# Shaping a nanobody against the phosphocarrier protein HPr

This site on HPr posed a mixed chemical problem. A helix displaying greasy leucines lay beside a strand with charged side chains and backbone groups available for hydrogen bonding, and one binder had to accommodate both. The target came from the Terrabacteria group, and the binder was a 124-residue nanobody. All structures and binding outcomes here came from computed predictions, not measurements.

Target sequence: MRVETIIKHEIGLHARPAAMFVQSASKYQADICVTYNGKEANGKSLLSVLGLGITKNAPITIHAVGQDSQAALQELQALIDGNFGE

Starting nanobody: QVQLVESGGGLVQAGGSLRLSCAASERSFSIAVMGWFRQAPGKEREFVAAIRRSDGSTDYADSVKGRFTISRDNNKNTISLQMNSLKPEDTAVYYCAATTPFRRGGRTGFKEHWGQGTQVTVSS

The predicted pose of the binder on its target:
């Protein structure tokens, strides 16, 4: 399963937004992968997500594979849509 | 295989400072991000700070922001963590970590590498 979305946070997917994303993703059994500009990162690895260099208004794809993949993608999309609670 | 070696840990009084260093075994320009994590006894490993190779941008955990500074030397394979205004809560084993890119199915992924850790103890 996958979703395409846009990171609208002023600093992109870095610092607290990145930490919140990884924390949320880590609650699920599904393998979660984030792709941006032809690069991919383990969505449960903060260092790998930071390596993507996701900036404001970046289009990204989130892939999830596993029994709870739909729930994972729904939570992550909601987090992004809510601008990481900001 | 990238090997990471931490140094600079030790015992310091609260309010004091320490500077950690981490050297990568290879002079590879493929390292994408380097950073620090820490683990106190009986607790989960937590993020401290990271620095991206490409533009030098940094990320910090809220608990250390304003007190800790991550930096990279001009050779790009060594990072430092300047830790000021240390508190007993900063007591932990500090691990250096790095990511390297690899190709998979026409995409570039990241592989993580970890050091053995260096002990930091802050006495009250």
């Amino acid at each position: 399963m996958r979703v395409e979305t846009i990171i609208k946070h002023e600093i992109g997917l870095h610092a607290r937004p990145a930490a919140m994303f990884v924390q949320s993703a880590s609650k699920y059994q599904a393998d979660i992968c984030v792709t941006y500009n032809g690069k991919e990162a383990n969505g449960k690895s903060l260092l790998s997500v930071l390596g993507l260099g996701i900036t404001k208004n970046a289009p990204i794809t989130i892939h999830a594979v596993g029994q709870d993949s739909q729930a994972a993608l729904q939570e992550l999309q909601a987090l992004i849509d809510g601008n990481f609670g900001e | 295989q990238v090997q990471l070696v931490e140094s600079g840990g030790g015992l310091v009084q609260a309010g004091g400072s320490l500077r950690l260093s981490c050297a990568a075994s290879e002079r590879s320009f493929s390292i994408a991000v380097m950073g620090w994590f820490r683990q106190a006894p009986g607790k989960e490993r937590e993020f401290v700070a990271a620095i991206r190779r490409s533009d030098g941008s940094t990320d910090y955990a809220d608990s250390v922001k304003g007190r800790f500074t991550i930096s990279r030397d001009n050779n790009k394979n060594t990072i430092s963590l300047q830790m000021n205004s240390l508190k007993p809560e900063d007591t932990a084993v500090y691990y250096c970590a790095a990511t390297t890119p690899f190709r998979r199915g026409g995409r570039t992924g990241f592989k993580e590498h970890w050091g053995q850790g260096t002990q930091v103890t802050v006495s009250s």

Numbering runs sequentially along each chain, without an antibody scheme. Initially, the binder's CDR3 lay along target Gly38 to Ala41, its Val33, Phe47 and Thr99 met the helix leucines, and its Asp59 reached target His14 and Ala15. Each mutant was built on and compared with the template, meaning the best design so far.

## 1. A97F

With A97F, the binder's engagement with HPr was predicted to be severely impaired. Ala97, at the base of CDR3, had only grazed target Leu47, and the mutant had no reliable docked structure. A phenyl ring may simply have been too large there.

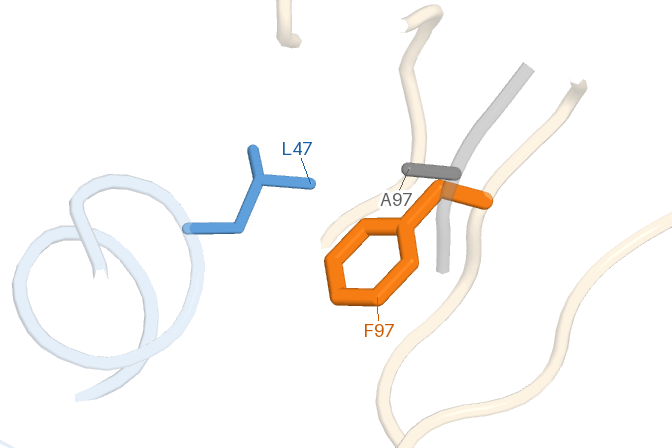
A97F near target Leu47, with the old side chain in gray, the new one in orange and target residues in blue. Only one of the repeated predictions is pictured each time, with dashes for its possible hydrogen bonds; the description keeps to bonds found in a majority of the models.

## 2. F110L + E112F

The F110L + E112F mutant was modelled as binding far less tightly than the template. In CDR3, Phe110 had rested against target Glu40, Ala41, Ser48 and Gly51, while Glu112 hydrogen-bonded to target Ser45. Replacing the ring and the carboxylate together left no trustworthy pose, and the blame could not be divided.

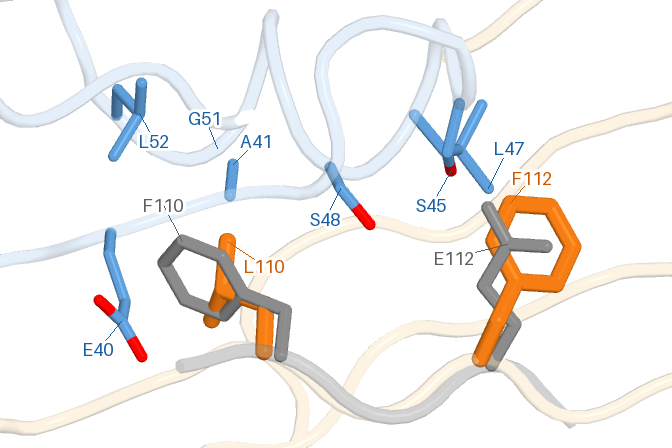
F110L + E112F with target Glu40, Ala41, Ser45, Ser48 and Gly51.

## 3. R52Y + R107N

Carrying R52Y + R107N, the nanobody was predicted to be a weaker binder. Tyr52 in CDR2 hydrogen-bonded to target His14 and packed against target Leu50, both of which Arg52 had only brushed. Asn107 in CDR3 hydrogen-bonded to target Glu40. However, binder Asp59 lost target Leu50 and binder Phe110 lost target Ser48, so the new contacts may have come at the expense of established ones.

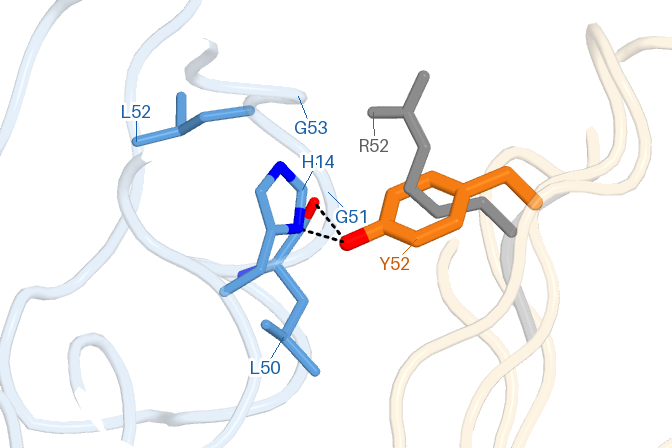
R52Y with target His14, Leu50, Gly51 and Gly53.

## 4. G109H

With G109H, binding was expected to increase. Gly109 in CDR3 had scarcely reached target Glu40, whereas the histidine packed against it, and neighbouring Phe110 gained target Lys39. A polar ring plausibly suited this acidic spot by adding surface without a like charge. This mutant became the template.

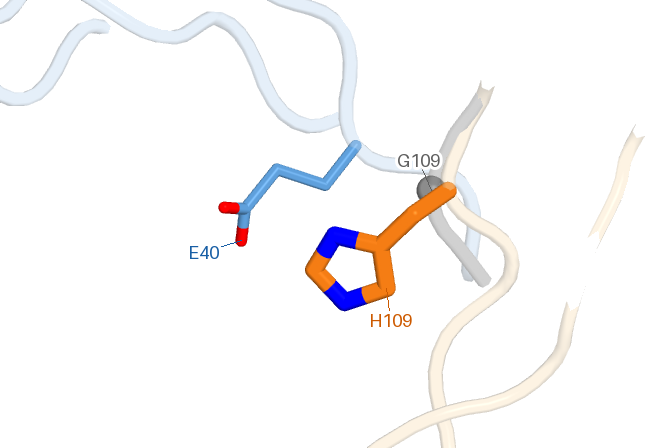
G109H beside target Glu40.

## 5. R107L

According to the model, R107L likely had no effect on binding. In the template, binder Arg107 formed a salt bridge with target Glu40 and lay against Thr35 and Gly38. Leucine gave up the charge pair but packed on target Gly38 and Glu40, which perhaps compensated. The template stayed unchanged.

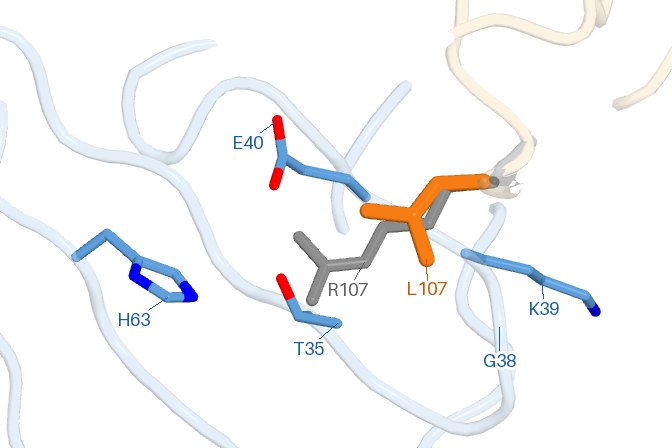
R107L with target Thr35, Gly38 and Glu40.

## 6. R107Y + F110L

The R107Y + F110L mutant was predicted to lose a great deal of affinity. Tyr107 kept target Thr35 and Gly38 but not the salt bridge. Leu110 made a backbone hydrogen bond to target Glu40 and touched Ser48, Gly51 and Leu52, but lost the ring's packing on Lys39, Glu40 and Ala41. Since the salt bridge had just appeared dispensable, suspicion fell on position 110, although this pair could not prove it.

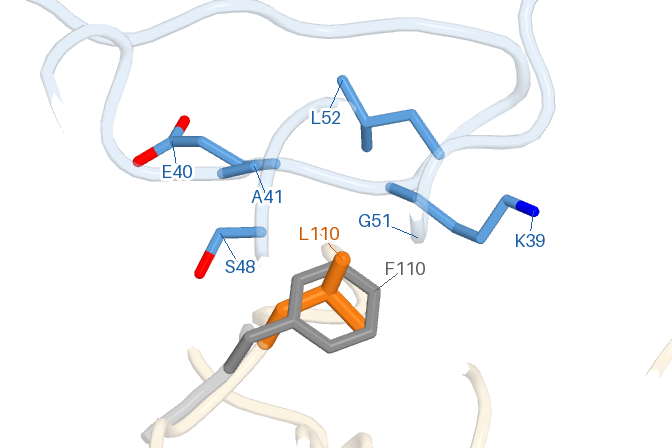
F110L with target Lys39, Glu40, Ala41, Ser48, Gly51 and Leu52.

## 7. R52D

When the binder took on R52D, its predicted engagement was preserved. Arg52 had only skimmed target Leu50, Gly51 and Gly53, and aspartate made no lasting contact. Tolerance of a charge reversal suggested that this CDR2 side chain contributed little. The substitution was not kept.

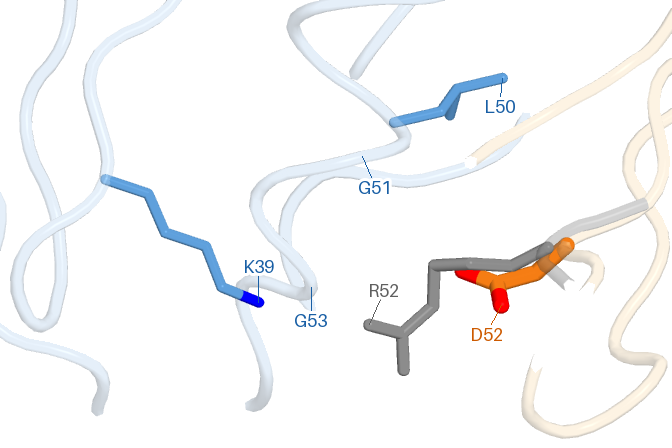
R52D near target Leu50, Gly51 and Gly53.

## 8. T99Y

The T99Y mutant came out of the prediction binding far less tightly. Thr99 in CDR3 had packed against target Leu47, and with tyrosine no dependable complex emerged. As at binder position 97, an aromatic ring probably overfilled the space around that leucine.

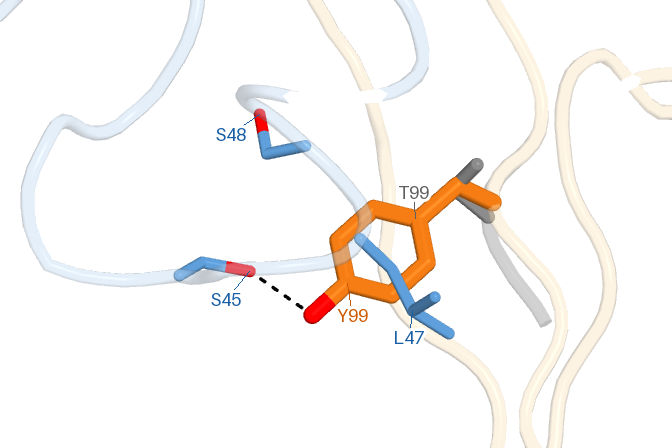
T99Y with target Ser45, Leu47 and Ser48.

## 9. T108I

Carrying T108I, the nanobody was predicted to bind no differently. Like threonine, isoleucine packed on target Lys39 and kept the backbone hydrogen bonds to target Gly38 and Glu40. This CDR3 position apparently worked mainly through its main chain, with no need for the hydroxyl. Binder Arg52 also gained a hydrogen bond to target His14, but the template was retained.

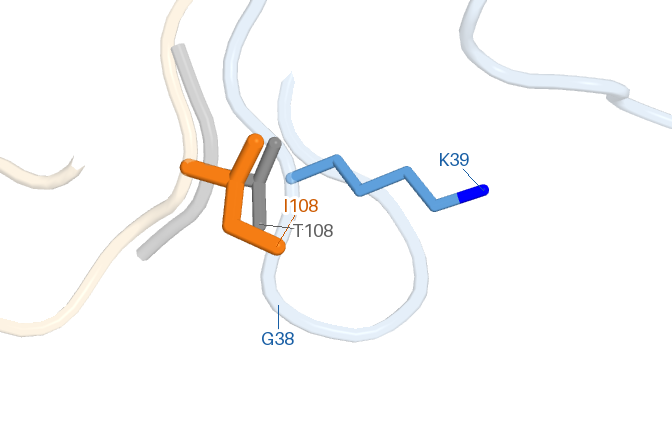
T108I with target Gly38 and Lys39.

## 10. R103Y + H109N

With R103Y + H109N, binding was expected to decrease. Arg103 in CDR3 had hardly touched target Gly38, and tyrosine found no steady partner. Asn109 largely lost the histidine's packing on target Glu40, although binder Arg104 gained a salt bridge there. The lost packing was a plausible cause, but neither substitution was tested alone.

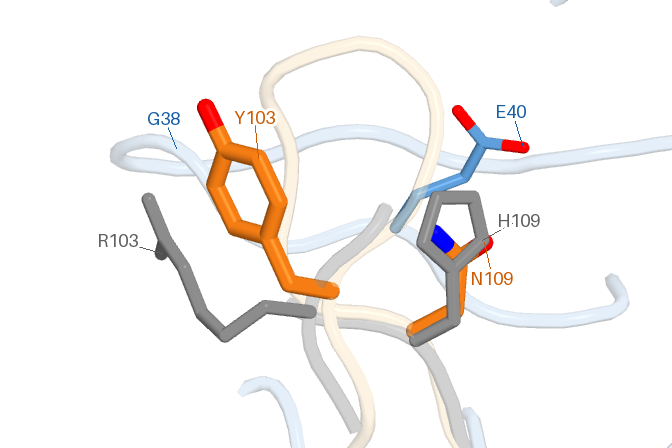
R103Y + H109N with target Gly38 and Glu40.

## 11. A50L

The model indicated that A50L likely diminished binding. Binder Ala50 in CDR2 had sat just short of target Leu47 and Leu50, and the larger side chain did pack on the latter. Yet binder Asp59 lost its contacts with target Ala15 and Leu50, including the hydrogen bond to the Ala15 backbone. The added bulk seemed to shift the binder off a useful polar anchor.

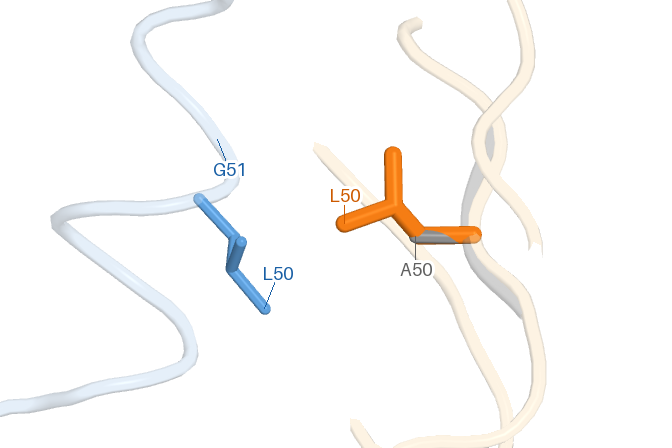
A50L near target Leu50 and Gly51, with the old binder superimposed on the new pose.

## 12. H109S

The H109S mutant was predicted to lose affinity. Serine still touched target Glu40, but binder Arg107 lost its salt bridge and binder Phe110 its packing with that glutamate. Histidine had now outperformed glycine and serine, perhaps because its ring helped seat the surrounding loop.

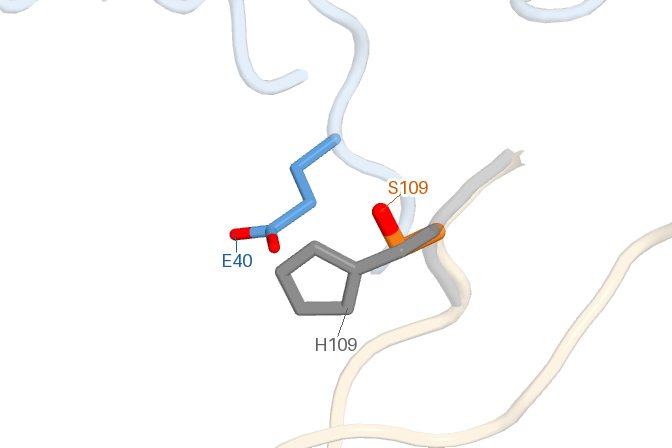
H109S beside target Glu40.

## 13. R52D + G106R

With R52D + G106R, engagement was expected to be preserved. Asp52 again made no steady contact, and Arg106 in CDR3 grazed target Gly38 much as glycine had. Because R52D alone had been neutral, the arginine appeared to be tolerated too. Neither was carried forward.

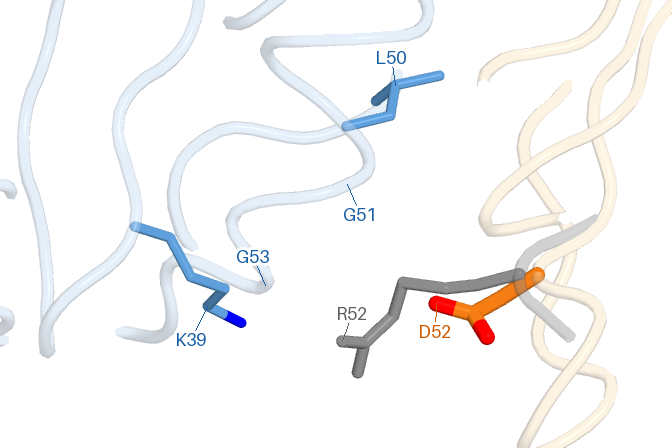
R52D near target Lys39, Leu50, Gly51 and Gly53.

## 14. R53L + R107L

The R53L + R107L mutant was modelled as binding more tightly, and it became the template. Leu107 again traded the salt bridge for packing on target Gly38 and Glu40. That exchange alone had been neutral, which pointed to R53L or to the combination. Neither residue at binder position 53 in CDR2 made steady contact with HPr, so the contacts left the gain unexplained.

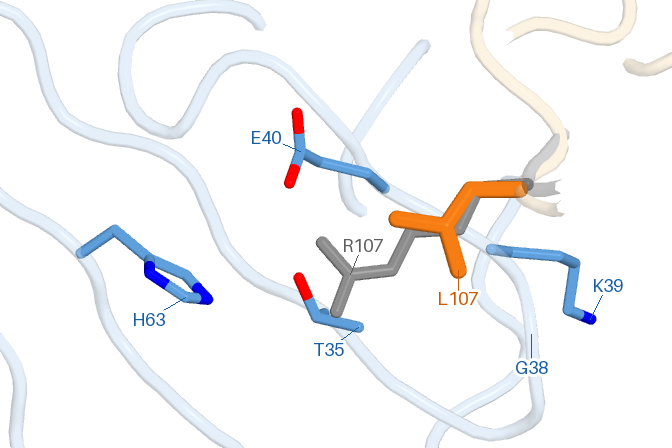
R107L with target Thr35, Gly38, Lys39 and Glu40.

## 15. S28T

Carrying S28T, the nanobody was predicted to be about as strong a binder as the template, which stayed in place. Neither serine nor threonine at this CDR1 position engaged HPr, so the extra methyl group presumably had nothing to act on.

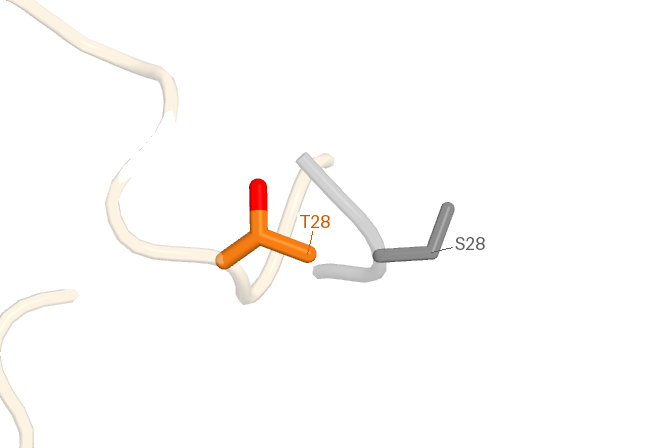
S28T, with the old binder superimposed on the new pose and no target residue close enough to draw.

## 16. D59L + G106L

With D59L + G106L, binding was expected to fall. Binder Asp59 had hydrogen-bonded to target His14 and the Ala15 backbone. Leucine packed on target Ala15, Leu46 and Leu50, but its side chain could accept no hydrogen bonds. Binder Leu106 merely brushed target Gly38. Losing the polar anchor was a reasonable explanation, though G106L could also have contributed.

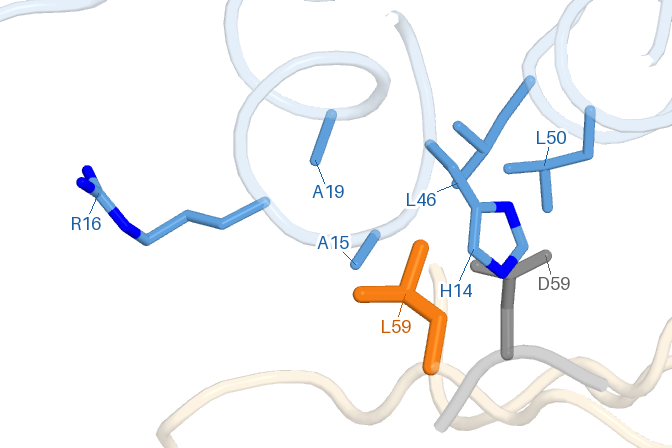
D59L with target His14, Ala15, Leu46 and Leu50.

## 17. F110L

By the model's account, F110L diminished binding sharply. Tested alone, leucine touched target Ser48 and Gly51 and made a backbone hydrogen bond to Glu40, but lost the packing on Lys39, Glu40 and Ala41. New contacts from binder Val33 did not rescue it. The broad, flat ring evidently spanned strand and helix in a way that leucine could not.

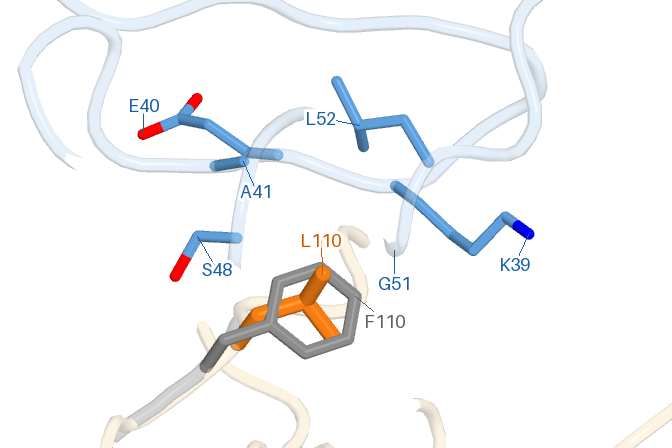
F110L with target Lys39, Glu40, Ala41, Ser48 and Gly51.

## 18. G106T

The G106T mutant was predicted to lose affinity. Threonine, like glycine, only skimmed target Gly38, so the contacts offered no explanation. Arginine had been tolerated here on an earlier template, which argued against a strict need for glycine. Branching close to the backbone may have strained the loop.

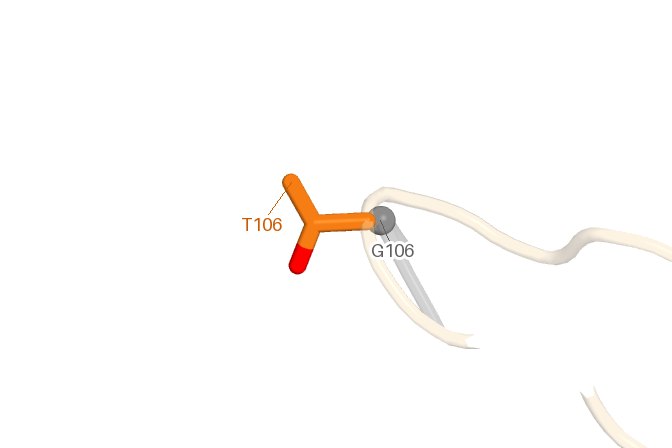
G106T, with no target residue close enough to draw.

## 19. T99V

When the binder took on T99V, its engagement was predicted to be enhanced. Valine kept the packing on target Leu47, and binder Val33 joined in, although binder Phe47 lost target Leu50 and binder Phe110 lost target Glu40. Swapping a hydroxyl for a methyl probably suited the greasy leucine while avoiding tyrosine's bulk. This mutant became the template.

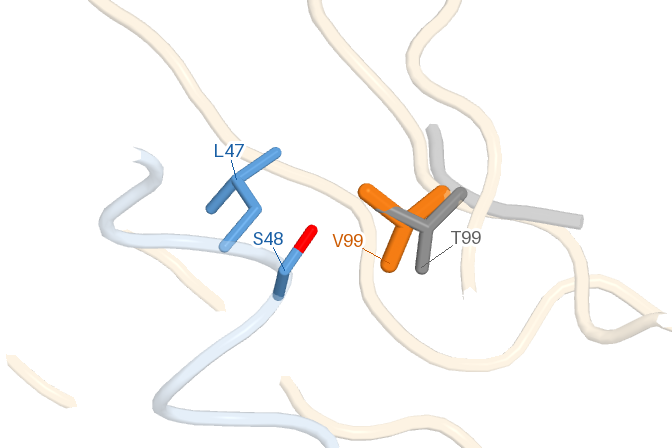
T99V with target Leu47 and Ser48.

## What this target wants from a binder

The best design carried R53L + T99V + R107L + G109H. It had a confidently modelled interface and was predicted to bind far better than the starting nanobody.

Final nanobody: QVQLVESGGGLVQAGGSLRLSCAASERSFSIAVMGWFRQAPGKEREFVAAIRLSDGSTDYADSVKGRFTISRDNNKNTISLQMNSLKPEDTAVYYCAAVTPFRRGGLTHFKEHWGQGTQVTVSS

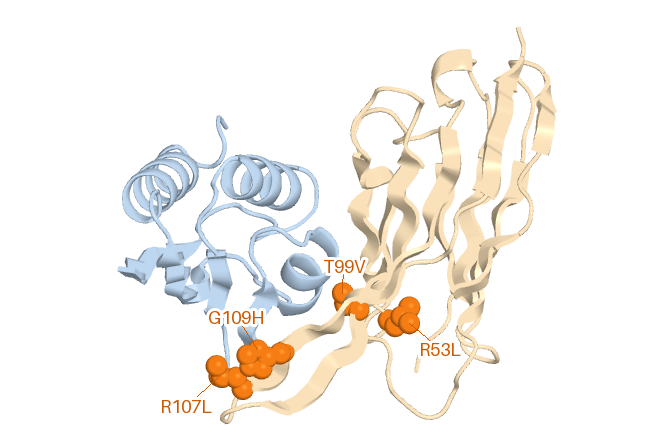
The final complex, with HPr in pale blue, the binder in pale orange and side chains that differ from the start as orange spheres.

On the helix, the predictions favored a close hydrophobic fit. Binder Val33, Phe37 and Val99 surrounded target Leu47, and binder Phe47 covered target Leu46. Position 99 did best with a small nonpolar side chain, while alanine was preferred to the larger residues tried at 50 and 97.

Along the strand, they favored backbone pairing through binder position 108 (threonine or isoleucine), histidine at 109 against target Glu40, and above all phenylalanine at 110 bridging to the helix. Position 107 needed no positive charge, and leucine there accompanied an unexplained gain with Leu53.

At the edges, the best model retained hydrogen bonds from binder Asp59 to the target Ala15 backbone and from binder Glu112 to target Ser45, though neither acid was replaced on its own. The predictions argued against aromatic bulk beside target Leu47, smaller residues at binder positions 109 and 110, threonine at 106, and extra packing that displaced Asp59.